A surface of glycines, prolines and hydrophobic side chains next to a cluster of charges poses a double chemical problem: a binder must cover nonpolar groups while compensating polar ones for the water they lose. Such a site on a tetratricopeptide repeat protein was the target of a 65-residue minibinder. All complexes described here were modelled, so the binding outcomes are predictions rather than measurements.

The target sequence was: MNRQFRKVVQAGALVWMLALGQSVLADGADAALTLQQQWEKARYQMEGDAQLQAYEQLMAQAEKDKAAYPDSADVFAWSGIIKATYAGAKGGLGALKYAKSSKSDLETALGLNEAVMDGGAHNTLGTLYYKVPGWPVGFGDSDKAKEQLQRSLALNPKGIDSNYFYGEFLRDQGDYQGAWQYYEKALAAPPRPARPLADSGRRGEVEDAMEAIRTELD

The starting design, which served as the current lead until bettered, was: DDDDDFDDLDEEILRMFFSDDFREFRRRARRIQRAIRRSPGPDREKRRRARRQLRELLEEFLEEQ

Predicted structure:
């Protein structure tokens, strides 16, 4: 009796533990994909107050997703990206609070997986470092911005995002020749058929950036 | 008074930092902040000087509008 019960209990516990583990991992990935897809719609298909409201709803959802999936680097990365995007669209003193919260979420994501989103967390964190004011107002630091963006390039050297964000950093530093070269690399990147809205939207942003600095090259 | 406008100035400074239309403001602001942070002296006095010089820079850019 004892040997038979022990074998049955052990087999049942093992099956239960495997099933539970699989469910947790799958749910975190699904939550992150939902955040990504809704962010892309808000970013590229909305504007004005409707867009700001969509970002606010997404931030609220991302807080729930972080609580449900505390080990998901992708959920934390998307929470950080949504907050950074909102900070840029909102501006002002409230923006600094969301930028600080974004930085915290992105650092948590990088601690869970340094290569999360093929370096996408580094792109956002790097952008925060050069867009947020430095001491004594905020945490801004151009040397840290460069470090983060170079890490993204190392993780994804041929990607549209890594090259675009480094180009934007160089543009912000006044290096228009360098920015132009990285925008060209971004446009040469392969299409992203799994993310058509983000791919076409980013390509448009690269083209707009190149047009905006064209007179600075002459 | 200038001290009473400090919170409004900080918010306007933040708005200019996040705006793509004010990249030169960001570059000049970062140079000011770095120079003051590296200078000798008590931290409180350096923070006050940094905020004052950022305010002066902001006023310069608003006059160009």
């Amino acid at each position: 009796m004892n040997r038979q019960f022990r074998k049955v209990v052990q087999a049942g516990a093992l099956v239960w533990m495997l099933a539970l583990g699989q469910s947790v991992l799958a749910d975190g990935a699904d939550a992150a994909l939902t955040l990504q897809q809704q962010w892309e719609k808000a970013r590229y298909q909305m504007e004005g107050d409707a867009q700001l409201q969509a970002y606010e709803q997404l931030m609220a959802q991302a807080e729930k997703d972080k609580a449900a999936y505390p080990d998901s680097a992708d959920v934390f990365a998307w929470s950080g990206i949504i907050k950074a995007t909102y900070a840029g669209a909102k501006g002002g003193l409230g923006a600094l609070k969301y930028a600080k919260s974004s930085k915290s979420d992105l650092e948590t994501a990088l601690g869970l997986n340094e290569a999360v989103m093929d370096g996408g967390a580094h792109n956002t964190l790097g952008t925060l470092y050069y867009k947020v004011p430095g001491w004594p107002v905020g945490f801004g630091d151009s040397d840290k911005a460069k470090e983060q963006l170079q890490r993204s390039l190392a993780l994804n050297p041929k990607g549209i995002d890594s090259n675009y964000f480094y180009g934007e950093f160089l543009r912000d530093q006044g290096d228009y020749q360098g920015a132009w070269q990285y925008y060209e690399k971004a446009l040469a990147a392969p299409p992203r058929p799994a993310r058509p809205l983000a791919d076409s939207g980013r390509r448009g942003e690269v083209e707009d950036a190149m047009e905006a600095i064209r007179t600075e090259l002459d | 008074d200038d001290d009473d406008d400090f919170d409004d100035l900080d918010e306007e400074i933040l708005r200019m930092f996040f705006s793509d239309d004010f990249r030169e403001f960001r570059r000049r602001a970062r140079r000011i902040q770095r120079a003051i942070r590296r200078s000798p002296g008590p931290d409180r006095e350096k923070r006050r000087r940094a905020r004052r010089q950022l305010r002066e820079l902001l006023e310069e850019f608003l006059e160009e509008q």

Below, residues numbered up to 65 belong to the binder, and all higher numbers to the target.

The first step was F17→I/R34→M/R47→S/R51→E. F17 rested on target P133, R34 grazed S142 and D143, R47 lay against W135 and P136, and R51 met P136. Predicted binding was greatly reduced. No reliable arrangement of the complex emerged, perhaps because several contacts with the target's P133–P136 loop were altered together.

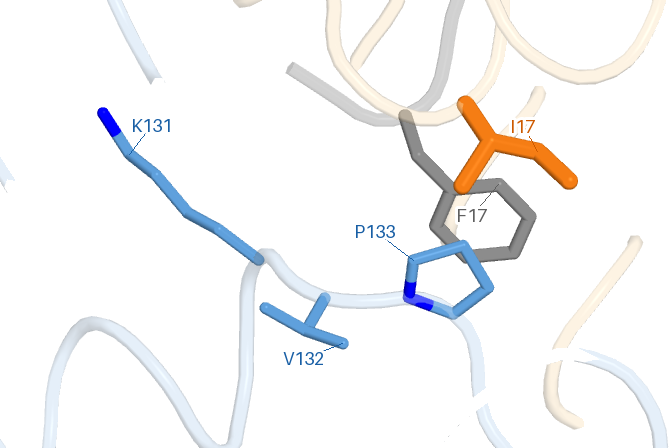
F17→I near target K131, V132 and P133, with the old side chain gray, the new one orange and target residues blue. Here and below, any dashes link polar atoms that lie close in one sampled model; some don't hold up in repeat predictions, and the text doesn't count them.

In F17→W/R23→N/R30→W/L54→Y, F17 was replaced along with R23, which formed salt bridges to target E168 and D172, R30, which bonded to D172 and the Y130 backbone, and L54, which skimmed V137. This variant was predicted to bind far worse. Its placement was uncertain, plausibly because the target's acidic patch had lost two positive partners.

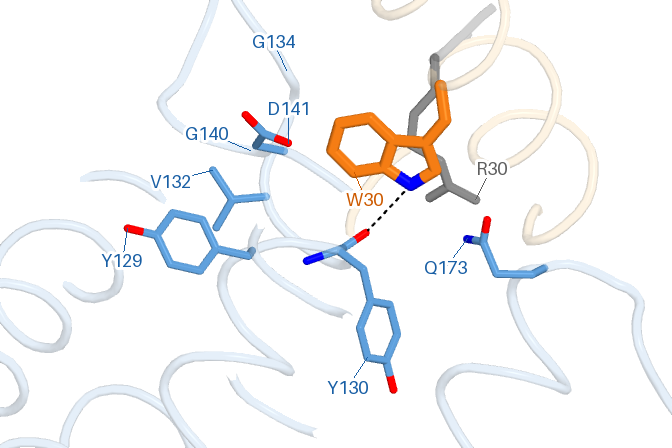
R30→W among target residues including Y130, G134 and Q173.

Next came F17→V/Q33→I/A50→S/R51→K. Besides the proline contacts of F17 and R51, this involved Q33, hydrogen-bonded to the target backbone at G134 and W135, and A50, set against W135 and P136. The modelled interface deteriorated sharply. With no dependable structure, the loss could not be assigned to any one replacement.

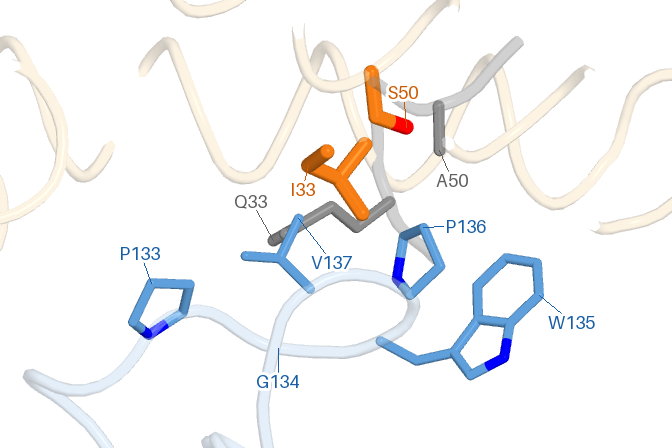
Q33→I and A50→S beside the target loop from P133 to V137.

The step F17→V/D20→T changed the P133 contact and a binder loop aspartate paired with target K131. It was expected to hurt. V17 still reached P133, but T20 had no stable partner, and binder E11 left G92. Losing the salt bridge was a likely cause, although the smaller valine may have contributed.

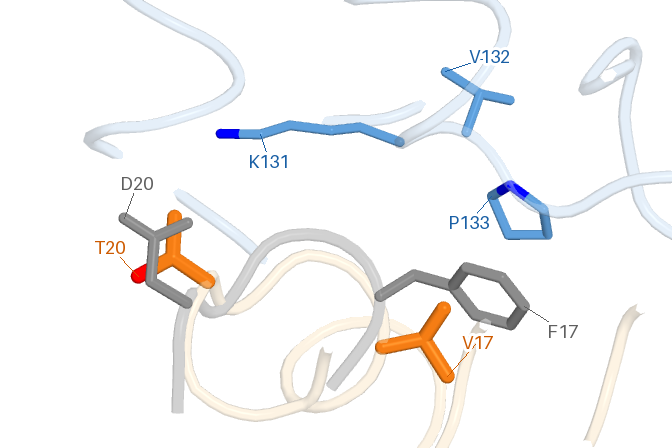
F17→V and D20→T with target K131, V132 and P133.

L14→R/R27→D replaced a leucine nestled among target G92, L93, L96 and P133, and an arginine that ran along D172–G174 and bonded to the D172 backbone. Predicted binding was reduced, and the complex was poorly defined. Either a charge among nonpolar groups or a carboxylate facing D172 could have been responsible.

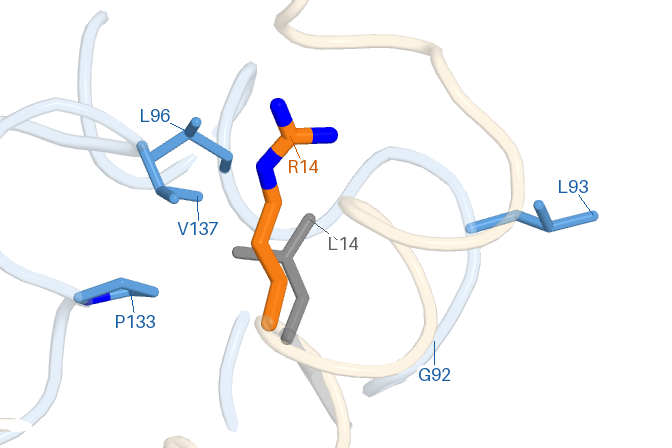
L14→R amid target G92, L93, L96, P133 and V137.

Before the step R26→I/R47→V, R26 formed an ion pair with target D172, and R47 leaned on W135 and P136. The replacements were expected to hurt considerably. No trustworthy geometry resulted, but isoleucine cannot form a salt bridge, and both new residues are β-branched, which tends to disfavor helices.

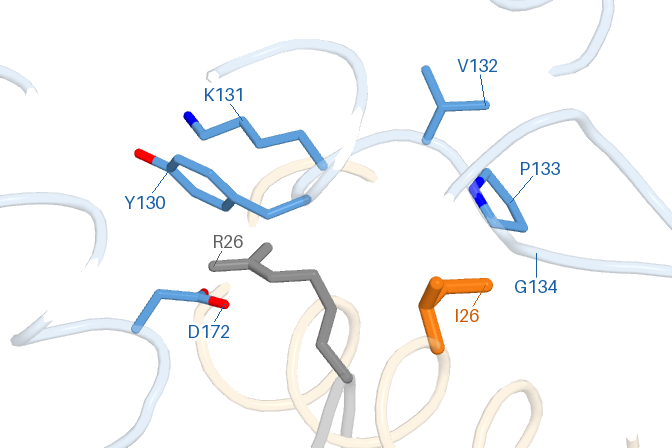
R26→I laid onto the earlier design's pose, near target Y130–G134 and D172.

R15→Y/F17→M/D20→W/R30→H altered a glancing contact with target G92, the packing against P133, the K131 salt bridge and the bonds to Y130 and D172, respectively. The variant was a poorer predicted binder. Y15 covered G91 and G92, M17 met P133, W20 lay against K131, and H30 kept the Y130 backbone bond. The added packing apparently did not repay the lost salt bridges.

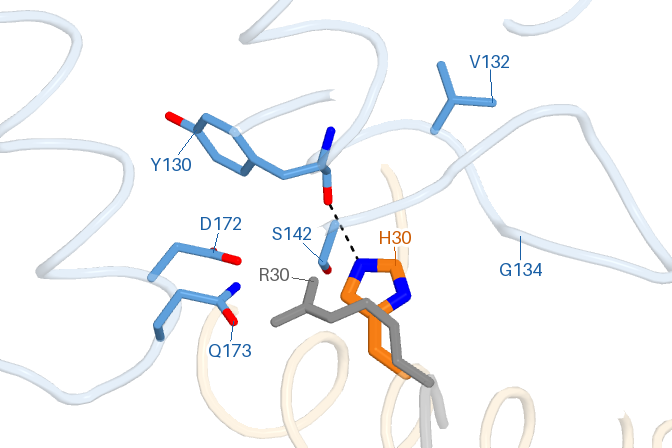
R30→H with target residues including Y130, S142 and D172.

In E11→T/R15→Y/R23→Y/Q33→V, E11 had contacted target G92 and L93, R15 had brushed G92, R23 had bridged E168 and D172 near R171, and Q33 had bonded to the loop backbone. Predicted binding was essentially unchanged, and the current lead was retained. T11 kept G92, Y15 stayed peripheral, Y23 lay along R171 and D172, V33 met W135, and binder F18 gained a backbone hydrogen bond with K131. These contacts, with less repulsion from R171, may have offset the lost polar bonds.

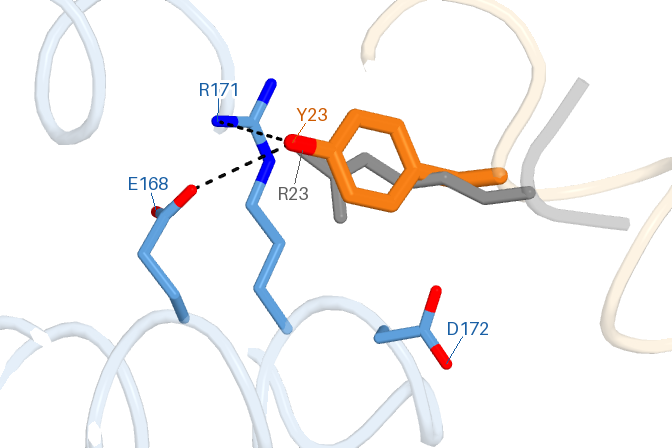
R23→Y beside target E168, R171 and D172.

R26→D/Q33→Y exchanged a partner of target D172 and the glutamine bonded to G134 and W135. The modelled interface deteriorated greatly, leaving no credible docking. As with isoleucine at position 26, a missing salt bridge was a plausible cause, here perhaps compounded by charge repulsion and the bulk of tyrosine.

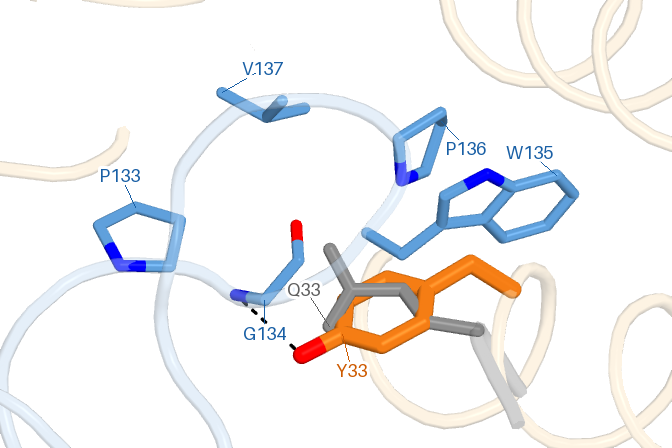
Q33→Y next to target P133–V137.

The following step, F18→P/R37→E, concerned a ring seated on target A95 and V132 and an arginine lying against W135. The design was predicted to bind worse. E37 still contacted W135, whereas P18 only grazed K131. Loss of the aromatic packing, possibly with distortion of the first helix, seemed the likelier explanation.

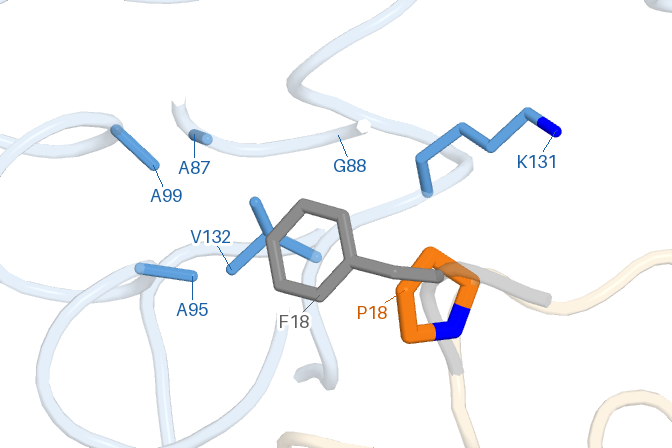
F18→P with target residues including A95, A99, K131 and V132.

K46→F/A50→M modified the binder's third helix, where both residues touched target W135 and A50 also touched P136. A much poorer predicted binder resulted. It could not be positioned reliably, so crowding of the loop by bulkier side chains remained a conjecture.

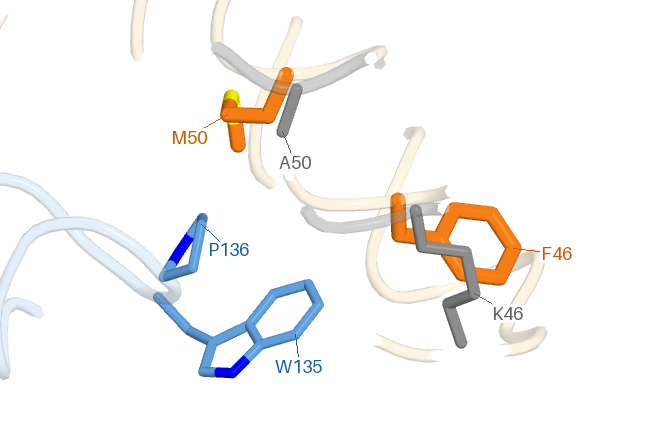
K46→F and A50→M alongside target W135 and P136.

With E11→L/R23→K/R27→L/R51→M, the target contacts at stake were, in order, G92 and L93, the E168 and D172 carboxylates, the D172–G174 stretch, and P136. Predicted binding was reduced. The model settled on no clear orientation, though leucine's inability to donate a side-chain hydrogen bond at position 27 may have mattered.

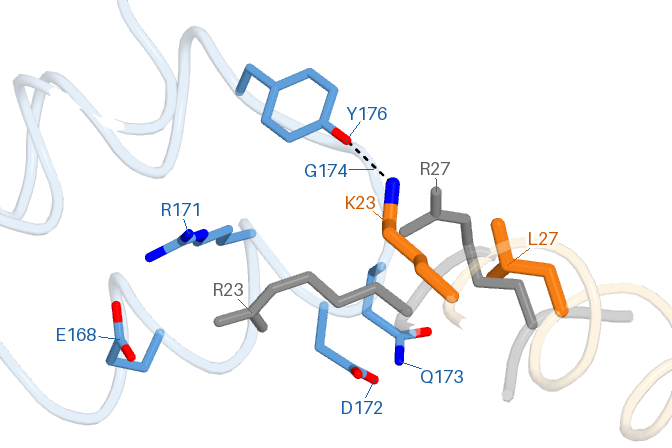
R23→K and R27→L near target E168, R171–G174 and Y176.

E11→Q/R23→M/K46→A/R47→Q again changed the neighbor of target G92 and the partner of E168 and D172, together with two residues flanking W135. The combination was expected to hurt severely, and it gave no convincing complex. Because an earlier variant had tolerated Y23, losing that arginine's charge seemed an incomplete explanation; thinner coverage of W135 may have contributed.

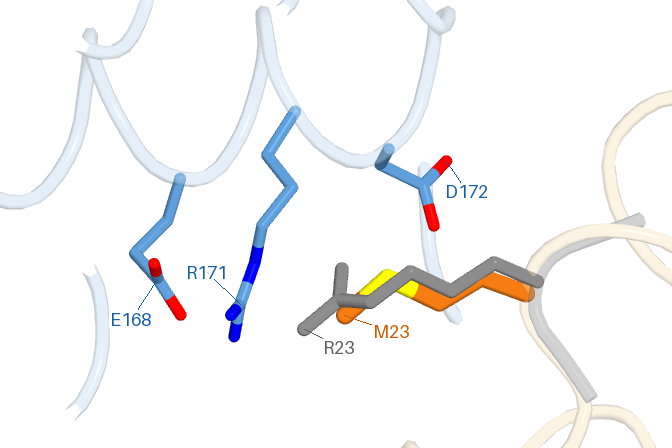
R23→M with target E168, R171 and D172.

In E11→D/D43→R, the original glutamate lay against target G92 and L93, while the aspartate scarcely reached W135. The modelled interface improved, and this variant became the current lead. D11 preserved the glutamate's contacts, while R43 rested on W135 and hydrogen-bonded to the P136 backbone. Elsewhere, binder L9 gained P133, although Q33 lost its bond to W135, and I36 and R47 left that residue. The reach of arginine offered a plausible reason for the gain, but neither replacement was tested alone.

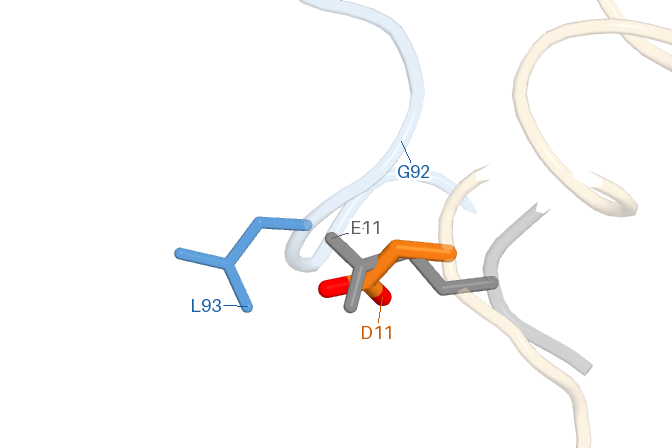
E11→D beside target G92 and L93.

F6→L/Q33→M/A50→V/L58→K was built on that lead, in which F6 contacted target L96, K100 and G138, Q33 bonded to the G134 backbone, A50 met P136, and L58 had no persistent partner. Predicted binding improved, and the replacements were kept. M33 spanned G134 and V137, V50 stayed on P136, and neither L6 nor K58 consistently engaged the target. A better nonpolar fit around the loop may have outweighed the contacts given up.

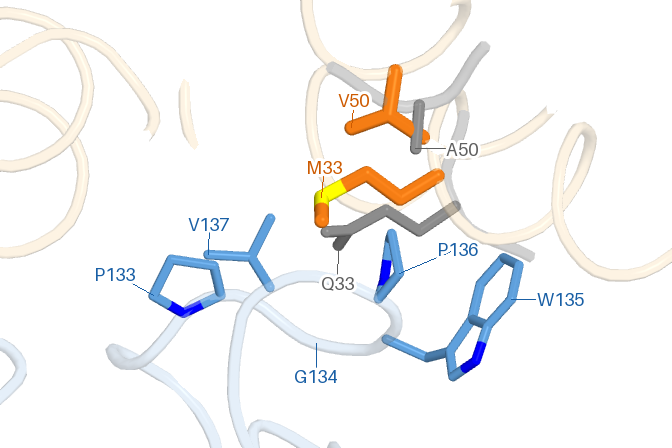
Q33→M and A50→V along target P133–V137.

The best design overall carried F6→L/E11→D/Q33→M/D43→R/A50→V/L58→K and was predicted to bind far better than the start, with a confidently modelled interface. Its sequence was: DDDDDLDDLDDEILRMFFSDDFREFRRRARRIMRAIRRSPGPRREKRRRVRRQLRELKEEFLEEQ

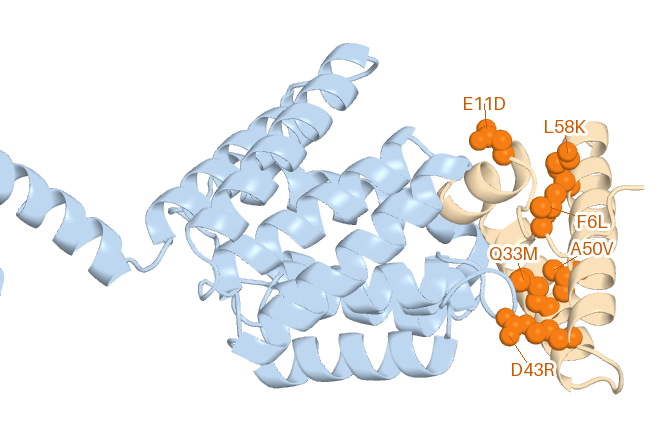
The whole final complex, with the target pale blue, the binder pale orange and side chains that differ from the start as orange spheres.

Taken together, the predictions favored a binder that matched each region's chemistry, although the grouped replacements left individual roles inferred. Hydrophobic L14, F17 and F18 covered the target's nonpolar surface from G92 to A99 and at V132 and P133, with D11 bonded to the L93 backbone. The charged region favored an acid at binder position 20 for K131, and arginines at 26, 27 and 30 around D172; position 23 accepted arginine or, in one combination, tyrosine. The G134–V137 loop suited nonpolar M33 and compact V50, surrounded by the long side chains of R37, R43, K46 and R47, with R43 replacing an acid. The predictions disfavored combinations that removed the salt bridges at 20, 26 or 30, put a charge at 14 or an acid at 27, replaced the phenylalanine at 17 or 18, or added bulk at 46 and 50 together.